# Designing a minibinder against the TipAS antibiotic-recognition domain

One phenylalanine stands out at this site on the bacterial TipAS antibiotic-recognition domain-containing protein: side chains from all three helices of a 74-residue minibinder gather around it. The structures and binding effects described here are computed estimates, which only experiments could confirm.

Target sequence: MLEIFPEFGAMRTFQAQDEKVRTQVCRLQEFITDHFYDCTDDILKSLGEMYAADGRFKETIDRAGGEGTAEFVRKSIEAYLL

Starting binder: SRFRAVVRAAARRVARKNPEIARQLREYLEENAEEAEREFRERGWDDPELSEEEAVDPFLLRTGHPWLVELLAQ

Co-folded model of the target and the binder:
Amino acid sequence: MLEIFPEFGAMRTFQAQDEKVRTQVCRLQEFITDHFYDCTDDILKSLGEMYAADGRFKETIDRAGGEGTAEFVRKSIEAYLL
Amino acid sequence: SRFRAVVRAAARRVARKNPEIARQLREYLEENAEEAEREFRERGWDDPELSEEEAVDPFLLRTGHPWLVELLAQ
């Protein structure tokens, strides 16, 4: 459960609309909501954009899941929220 | 200071969900206080016309959240 970003990295070759990917986005949102703050859909969208744009987040996420993981997370969140 | 007050308020907000995570977040923010306080000023959250509550949400999203990302990357 706590390996959310490594697991995202493992599915980087999946389509963002894949059910496994959608489930992973749901896990991220639920973890933040259950343990940190209420992660509304608007907040989740903002997080995806921050993950890809802000080097603090991007570097950590890409280290955990491999290069391109943060951008995949952003795209997966966008697909999830459509 | 207003920064420290917002840190305490943010930790209290998180503790309603998970007291252990709130404690770890507070330790992280204290260990990284200089960087966190600089961002706090740069973002304008030290504005005396903002309430602590109004500052907590953006503070958690921009300054508290990097620690959470580190946790989820393990």
């Amino acid at each position: 459960m706590l390996e959310i970003f490594p697991e995202f990295g493992a599915m980087r070759t999946f389509q963002a609309q894949d059910e496994k990917v959608r489930t992973q986005v749901c896990r991220l949102q639920e973890f933040i909501t259950d343990h940190f703050y209420d992660c509304t859909d608007d907040i989740l969208k903002s997080l995806g954009e921050m993950y890809a744009a802000d080097g603090r987040f991007k570097e950590t996420i890409d280290r955990a899941g491999g290069e391109g993981t943060a951008e995949f997370v952003r795209k997966s969140i966008e697909a999830y929220l459509l | 200071s207003r920064f420290r007050a917002v840190v305490r308020a943010a930790a209290r907000r998180v503790a309603r969900k998970n007291p252990e995570i709130a404690r770890q977040l507070r330790e992280y923010l204290e260990e990284n206080a200089e960087e966190a306080e600089r961002e706090f000023r740069e973002r304008g959250w030290d504005d005396p016309e903002l309430s602590e509550e109004e500052a907590v949400d953006p503070f958690l999203l921009r300054t508290g959240h990097p620690w959470l990302v580190e946790l989820l990357a393990q």

That phenylalanine is target F36. The binder's third helix also lies along a largely nonpolar target surface that includes F5, F31, I32, Y51 and F57. Each trial makes one substitution in the parent, meaning the best design so far, and is judged against it.

1. Changing Q to L at position 74 is predicted to impair binding. This terminal loop residue only grazes target L2, E3 and P6, and with leucine the binder has no reliable placement. A polar side chain may suit this fringe better, though such sparse contacts explain little.

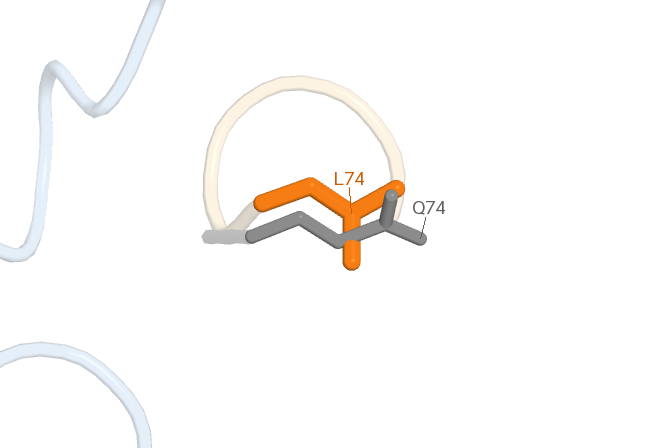
Q to L at position 74, with the old side chain gray and the new one orange; target residues, blue in close-ups, are too distant to appear here. Dashes in these pictures mark polar contacts in a single prediction; only those that persist from model to model count as bonds in the text.

2. The substitution of L to F at position 60 underperforms in silico. In helix 3 of the parent, L60 rests against target F36 and Y37. The variant cannot be docked with confidence, perhaps because a rigid ring fits poorly beside those two aromatic residues.

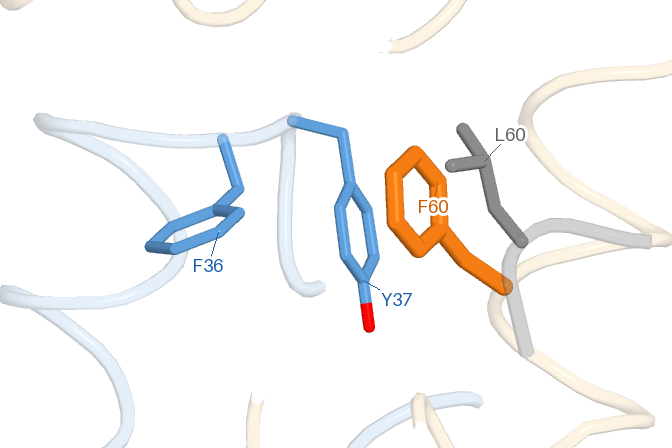
L to F at position 60, beside target F36 and Y37.

3. Going from V to L at position 14 is expected to reduce affinity. V14 reaches target F36 from helix 1. Leucine keeps the nonpolar character but adds a carbon, and the uncertain binding mode that results may reflect a lack of room.

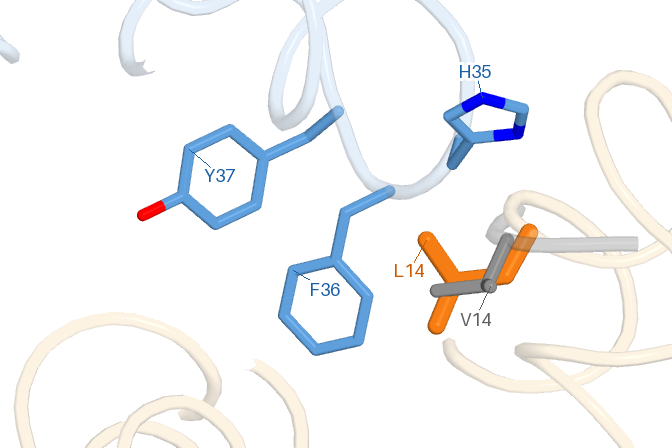
V to L at position 14, overlaid on the parent's pose, with target H35, F36 and Y37.

4. A predicted loss follows from L to V at position 25. L25, in helix 2, also touches target F36. The variant has no dependable pose to inspect, but the shorter valine plausibly falls short of the ring.

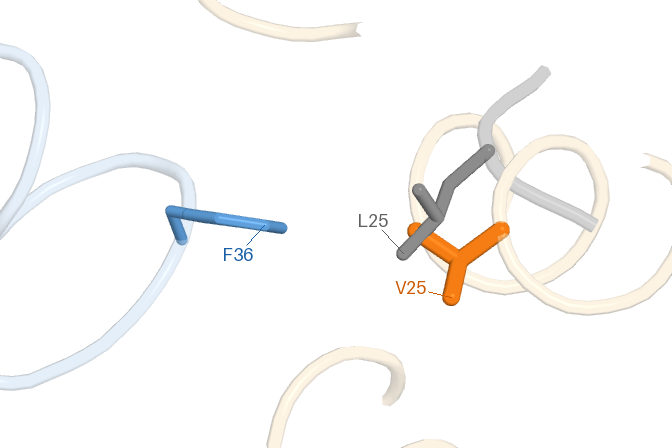
L to V at position 25, with target F36.

5. With H to L at position 65, the design is less likely to bind, by the model. From helix 3, H65 nestles among target I32, L47, Y51 and F57 while hydrogen bonding to Y37 and Y51. Leucine matches the greasy surroundings but can make neither bond, which may be why the modelled complex becomes uncertain.

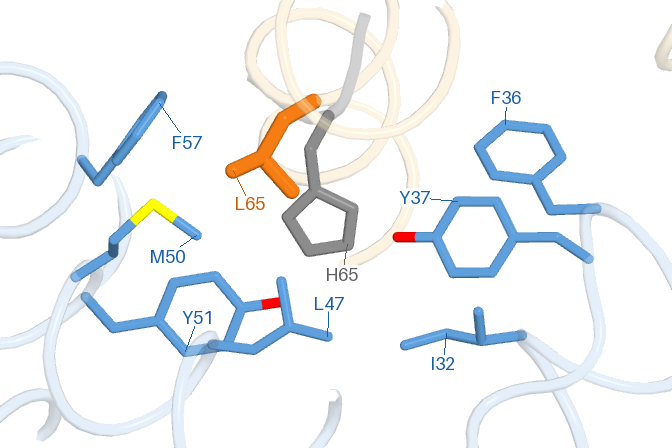
H to L at position 65, among target I32, Y37, L47, Y51 and F57.

6. Shortening E to D at position 39 leaves predicted binding about the same, and the parent stays. E39 in helix 2 forms a salt bridge with target R56, whereas aspartate makes no lasting target contact. This particular bridge therefore seems to contribute little.

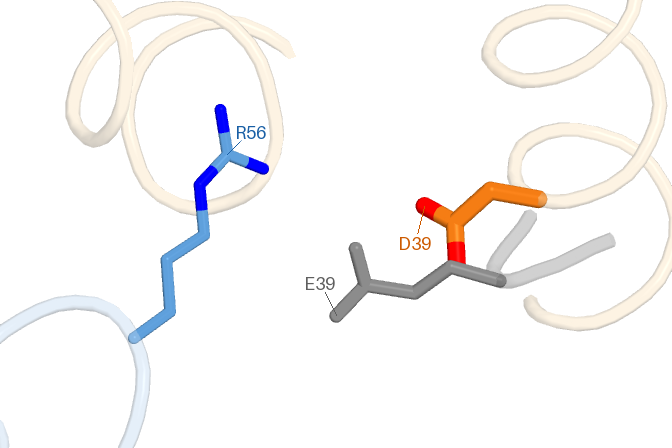
E to D at position 39, with target R56.

7. The change of L to Y at position 72 is predicted to impair binding. Near the end of helix 3, L72 lies against target I4, F5 and F31, and its backbone hydrogen bonds to those of I4 and F5. No convincing arrangement emerges for tyrosine, whose bulk and hydroxyl may disturb this close approach.

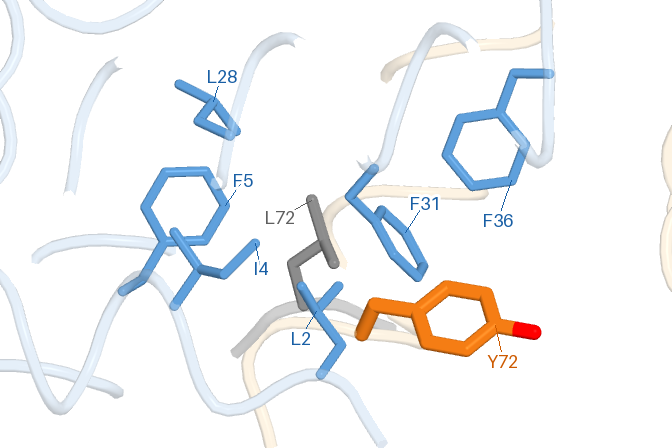
L to Y at position 72, near target L2, I4, F5, L28 and F31.

8. For A to R at position 73, the result is a large predicted loss. A73, in helix 3, lightly brushes target F5, P6, T60 and A64. The variant's placement is unresolved, but a long, charged side chain could crowd this spot. Light contact need not mean spare room.

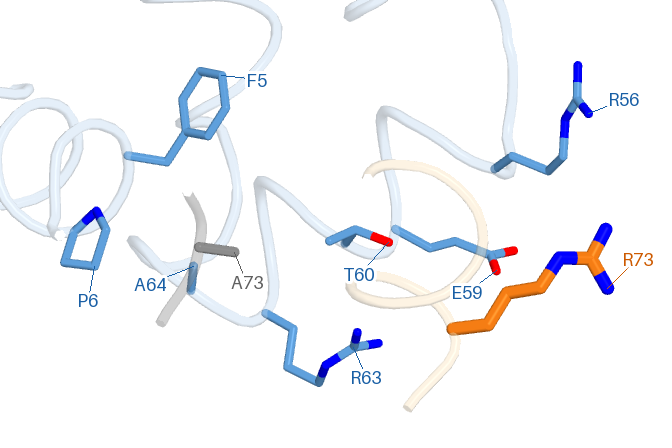
A to R at position 73, overlaid on the parent's pose, with target residues including F5, P6, T60, R63 and A64.

9. Exchanging K to R at position 17 is expected to reduce affinity sharply. K17 in helix 1 runs along target residues T33 to Y37, hydrogen bonds to the T33 backbone and pairs with the charge of D38. Arginine stays positive yet yields no trustworthy pose, suggesting that lysine's slimmer shape matters too.

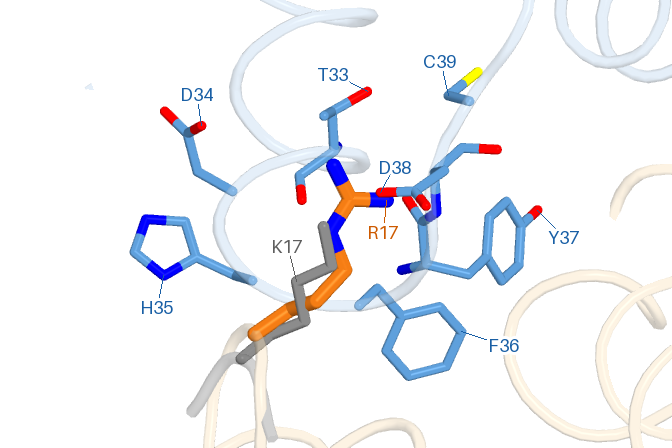
K to R at position 17, overlaid on the parent's pose, along target T33 to C39.

10. The substitution of N to D at position 18 is predicted to improve binding. In the loop after helix 1, both residues touch target H35 and hydrogen bond to it. Since the contacts are alike, one inference is that a carboxylate makes a better partner for histidine than a neutral amide does. D18 is carried forward.

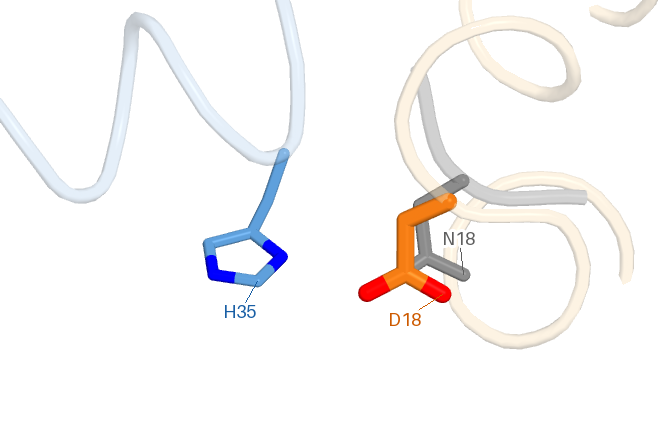
N to D at position 18, beside target H35.

11. In the new parent, L to Y at position 72 underperforms in silico. Leucine's packing against target F5 and F31 disappears, as do the backbone hydrogen bonds to I4 and F5, and tyrosine merely skims L2. A new salt bridge from binder E70 to target R56 apparently cannot compensate. Changing a side chain can thus cost backbone contacts.

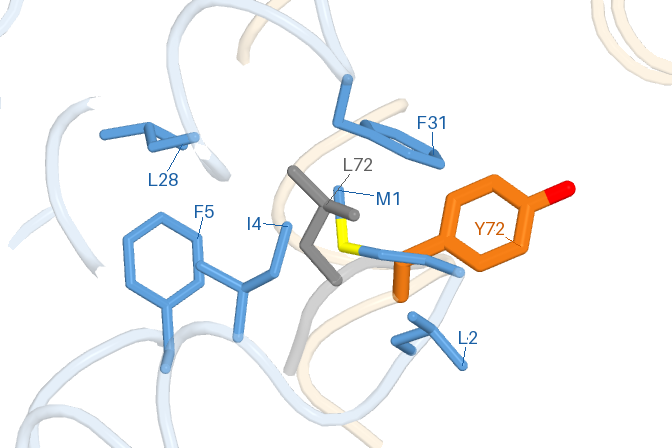
L to Y at position 72, with target M1, L2, I4, F5, L28 and F31.

12. With L to I at position 25, the design is far less likely to bind, by the model. The parent's leucine meets target F36, while the variant has no well-defined docking. Isoleucine is as large as leucine but, like valine, branches next to the backbone, so both results point to shape and reach.

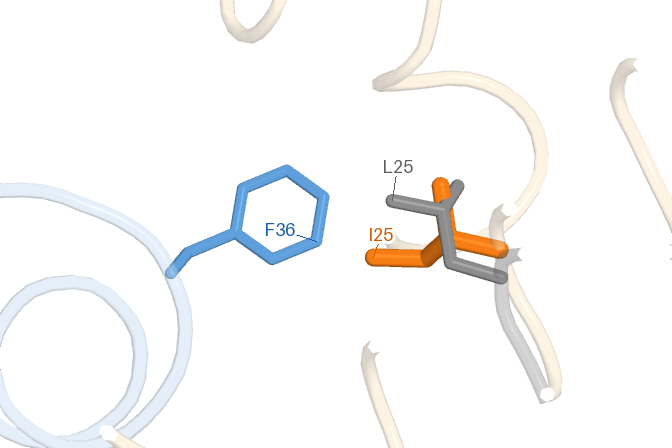
L to I at position 25, with target F36.

13. Changing L to Q at position 68 brings a large predicted loss. L68 in helix 3 contacts target I32 and F36. Glutamine keeps F36 and hydrogen bonds to Y37, but gives up I32. Binder L25 and L60 also lose target F36, and H65 loses I32, although binder L71 and L72 pick up F36 and L28, respectively. A polar amide seems to unsettle the whole hydrophobic cluster.

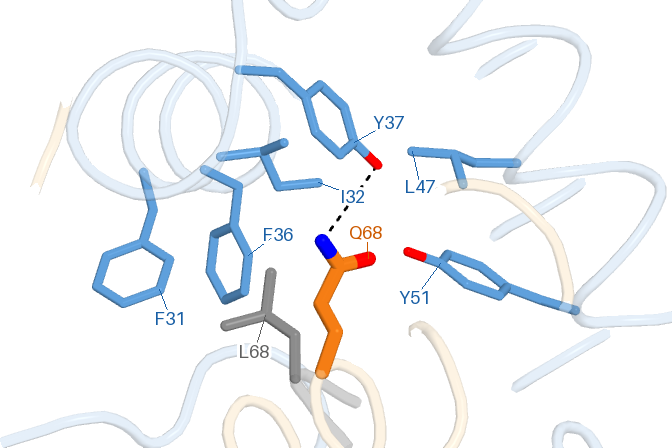
L to Q at position 68, among target F31, I32, F36, Y37, L47 and Y51.

14. Made alongside D18, K to R at position 17 is predicted to impair binding. Arginine retains the hydrogen bond to the target T33 backbone but loses the packing on T33 and the salt bridge to D38. Elsewhere, binder L71 gains target F31 while binder H65 parts from I32. Lysine appears better shaped to serve T33 and D38 at once.

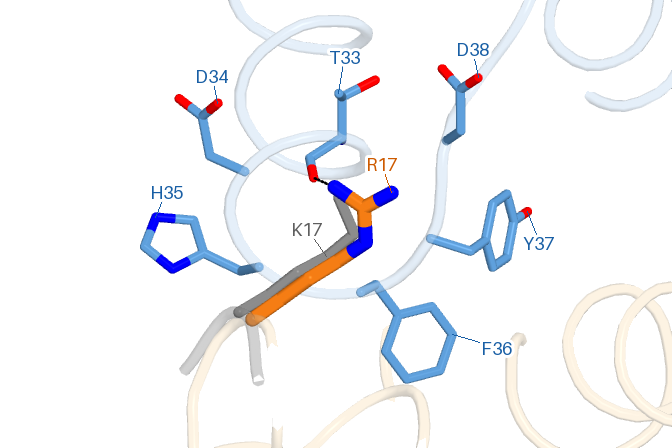
K to R at position 17, along target T33 to D38.

15. The change of A to S at position 73 is expected to enhance affinity. Serine, like alanine, only grazes target F5, P6, T60 and A64. A faint contact with target L2 goes, and binder L61 leaves target L47. These contacts do not explain the predicted gain, though a small polar residue may suit this edge. S73 joins the parent.

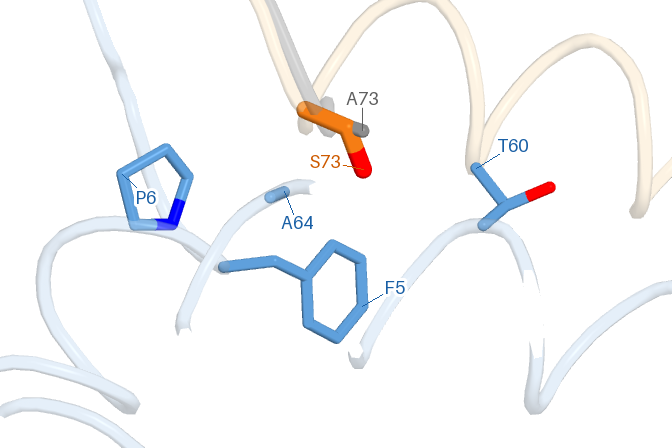
A to S at position 73, near target F5, P6, T60 and A64.

16. A large predicted gain comes from P to R at position 66. Both residues lie against target R56 and F57, and arginine even places a like charge near R56. However, binder E35 now forms a salt bridge with R56, and binder L68 adds target F31. Removing proline may let helix 3 settle better, with E35 tempering the repulsion. R66 is kept.

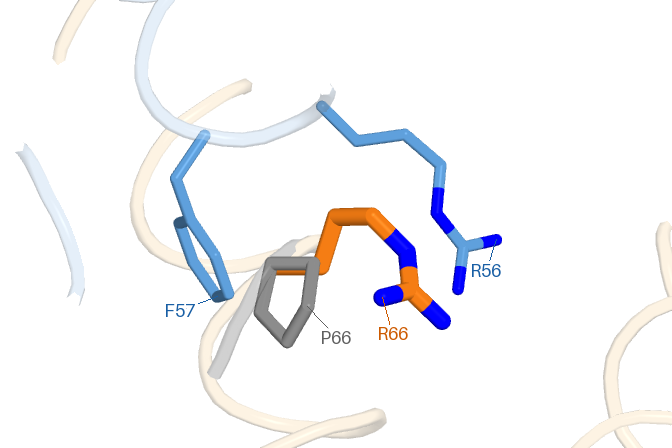
P to R at position 66, beside target R56 and F57.

17. Switching L to H at position 61 makes little difference in silico. L61 in helix 3 touches target Y37; histidine does the same and also reaches I43. The extra contact brings no evident benefit, so the parent keeps leucine.

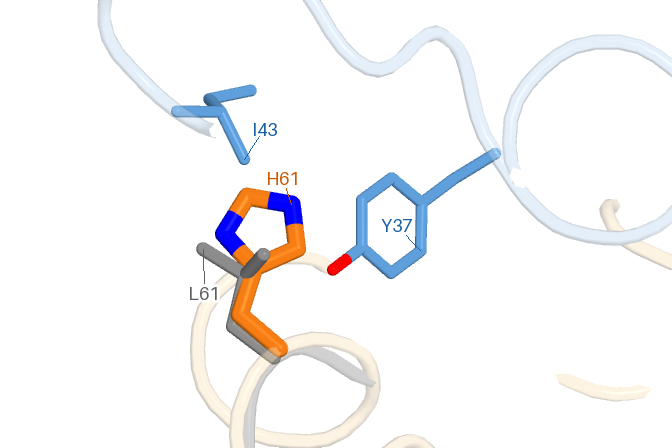
L to H at position 61, with target Y37 and I43.

The best design combines N to D at position 18, A to S at position 73 and P to R at position 66. It far outperforms the starting binder in silico, and its interface is modelled with confidence.

Final binder: SRFRAVVRAAARRVARKDPEIARQLREYLEENAEEAEREFRERGWDDPELSEEEAVDPFLLRTGHRWLVELLSQ

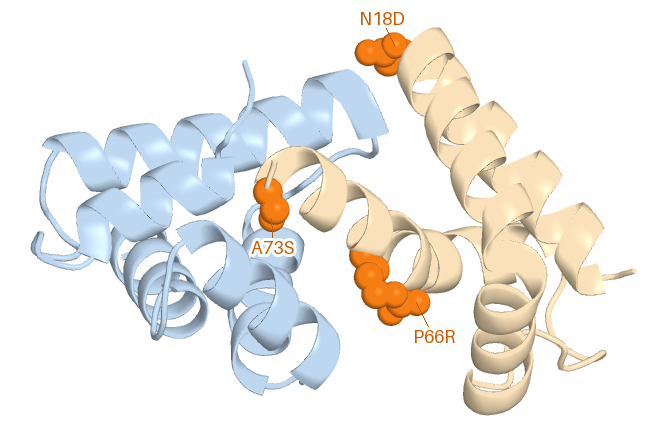
The final complex, with the target pale blue, the binder pale orange and the side chains that differ from the start as orange spheres.

For this target, the predictions favor a closely fitted nonpolar cradle around F36, built from binder V14, I21, L25, L60, W67 and L68. Binder V69 and L72 extend the packing to target F5, with leucine at 72 preserving the backbone pairing. The favored polar residues have specific target partners: lysine at 17 for T33 and D38, aspartate at 18 for H35, and histidine at 65 for Y37 and Y51. Along helix 3, the models prefer a small serine at 73 and arginine over proline at 66, although how much of that preference comes simply from losing proline is untested.

The predictions disfavor added bulk at 14, 60 and 72, branching next to the backbone at 25, a polar amide at 68, leucine at 65, and arginine at 17 or 73. Positions 39 and 61 tolerate the substitutions tried, whereas around target F36 even chemically conservative ones are expected to reduce affinity.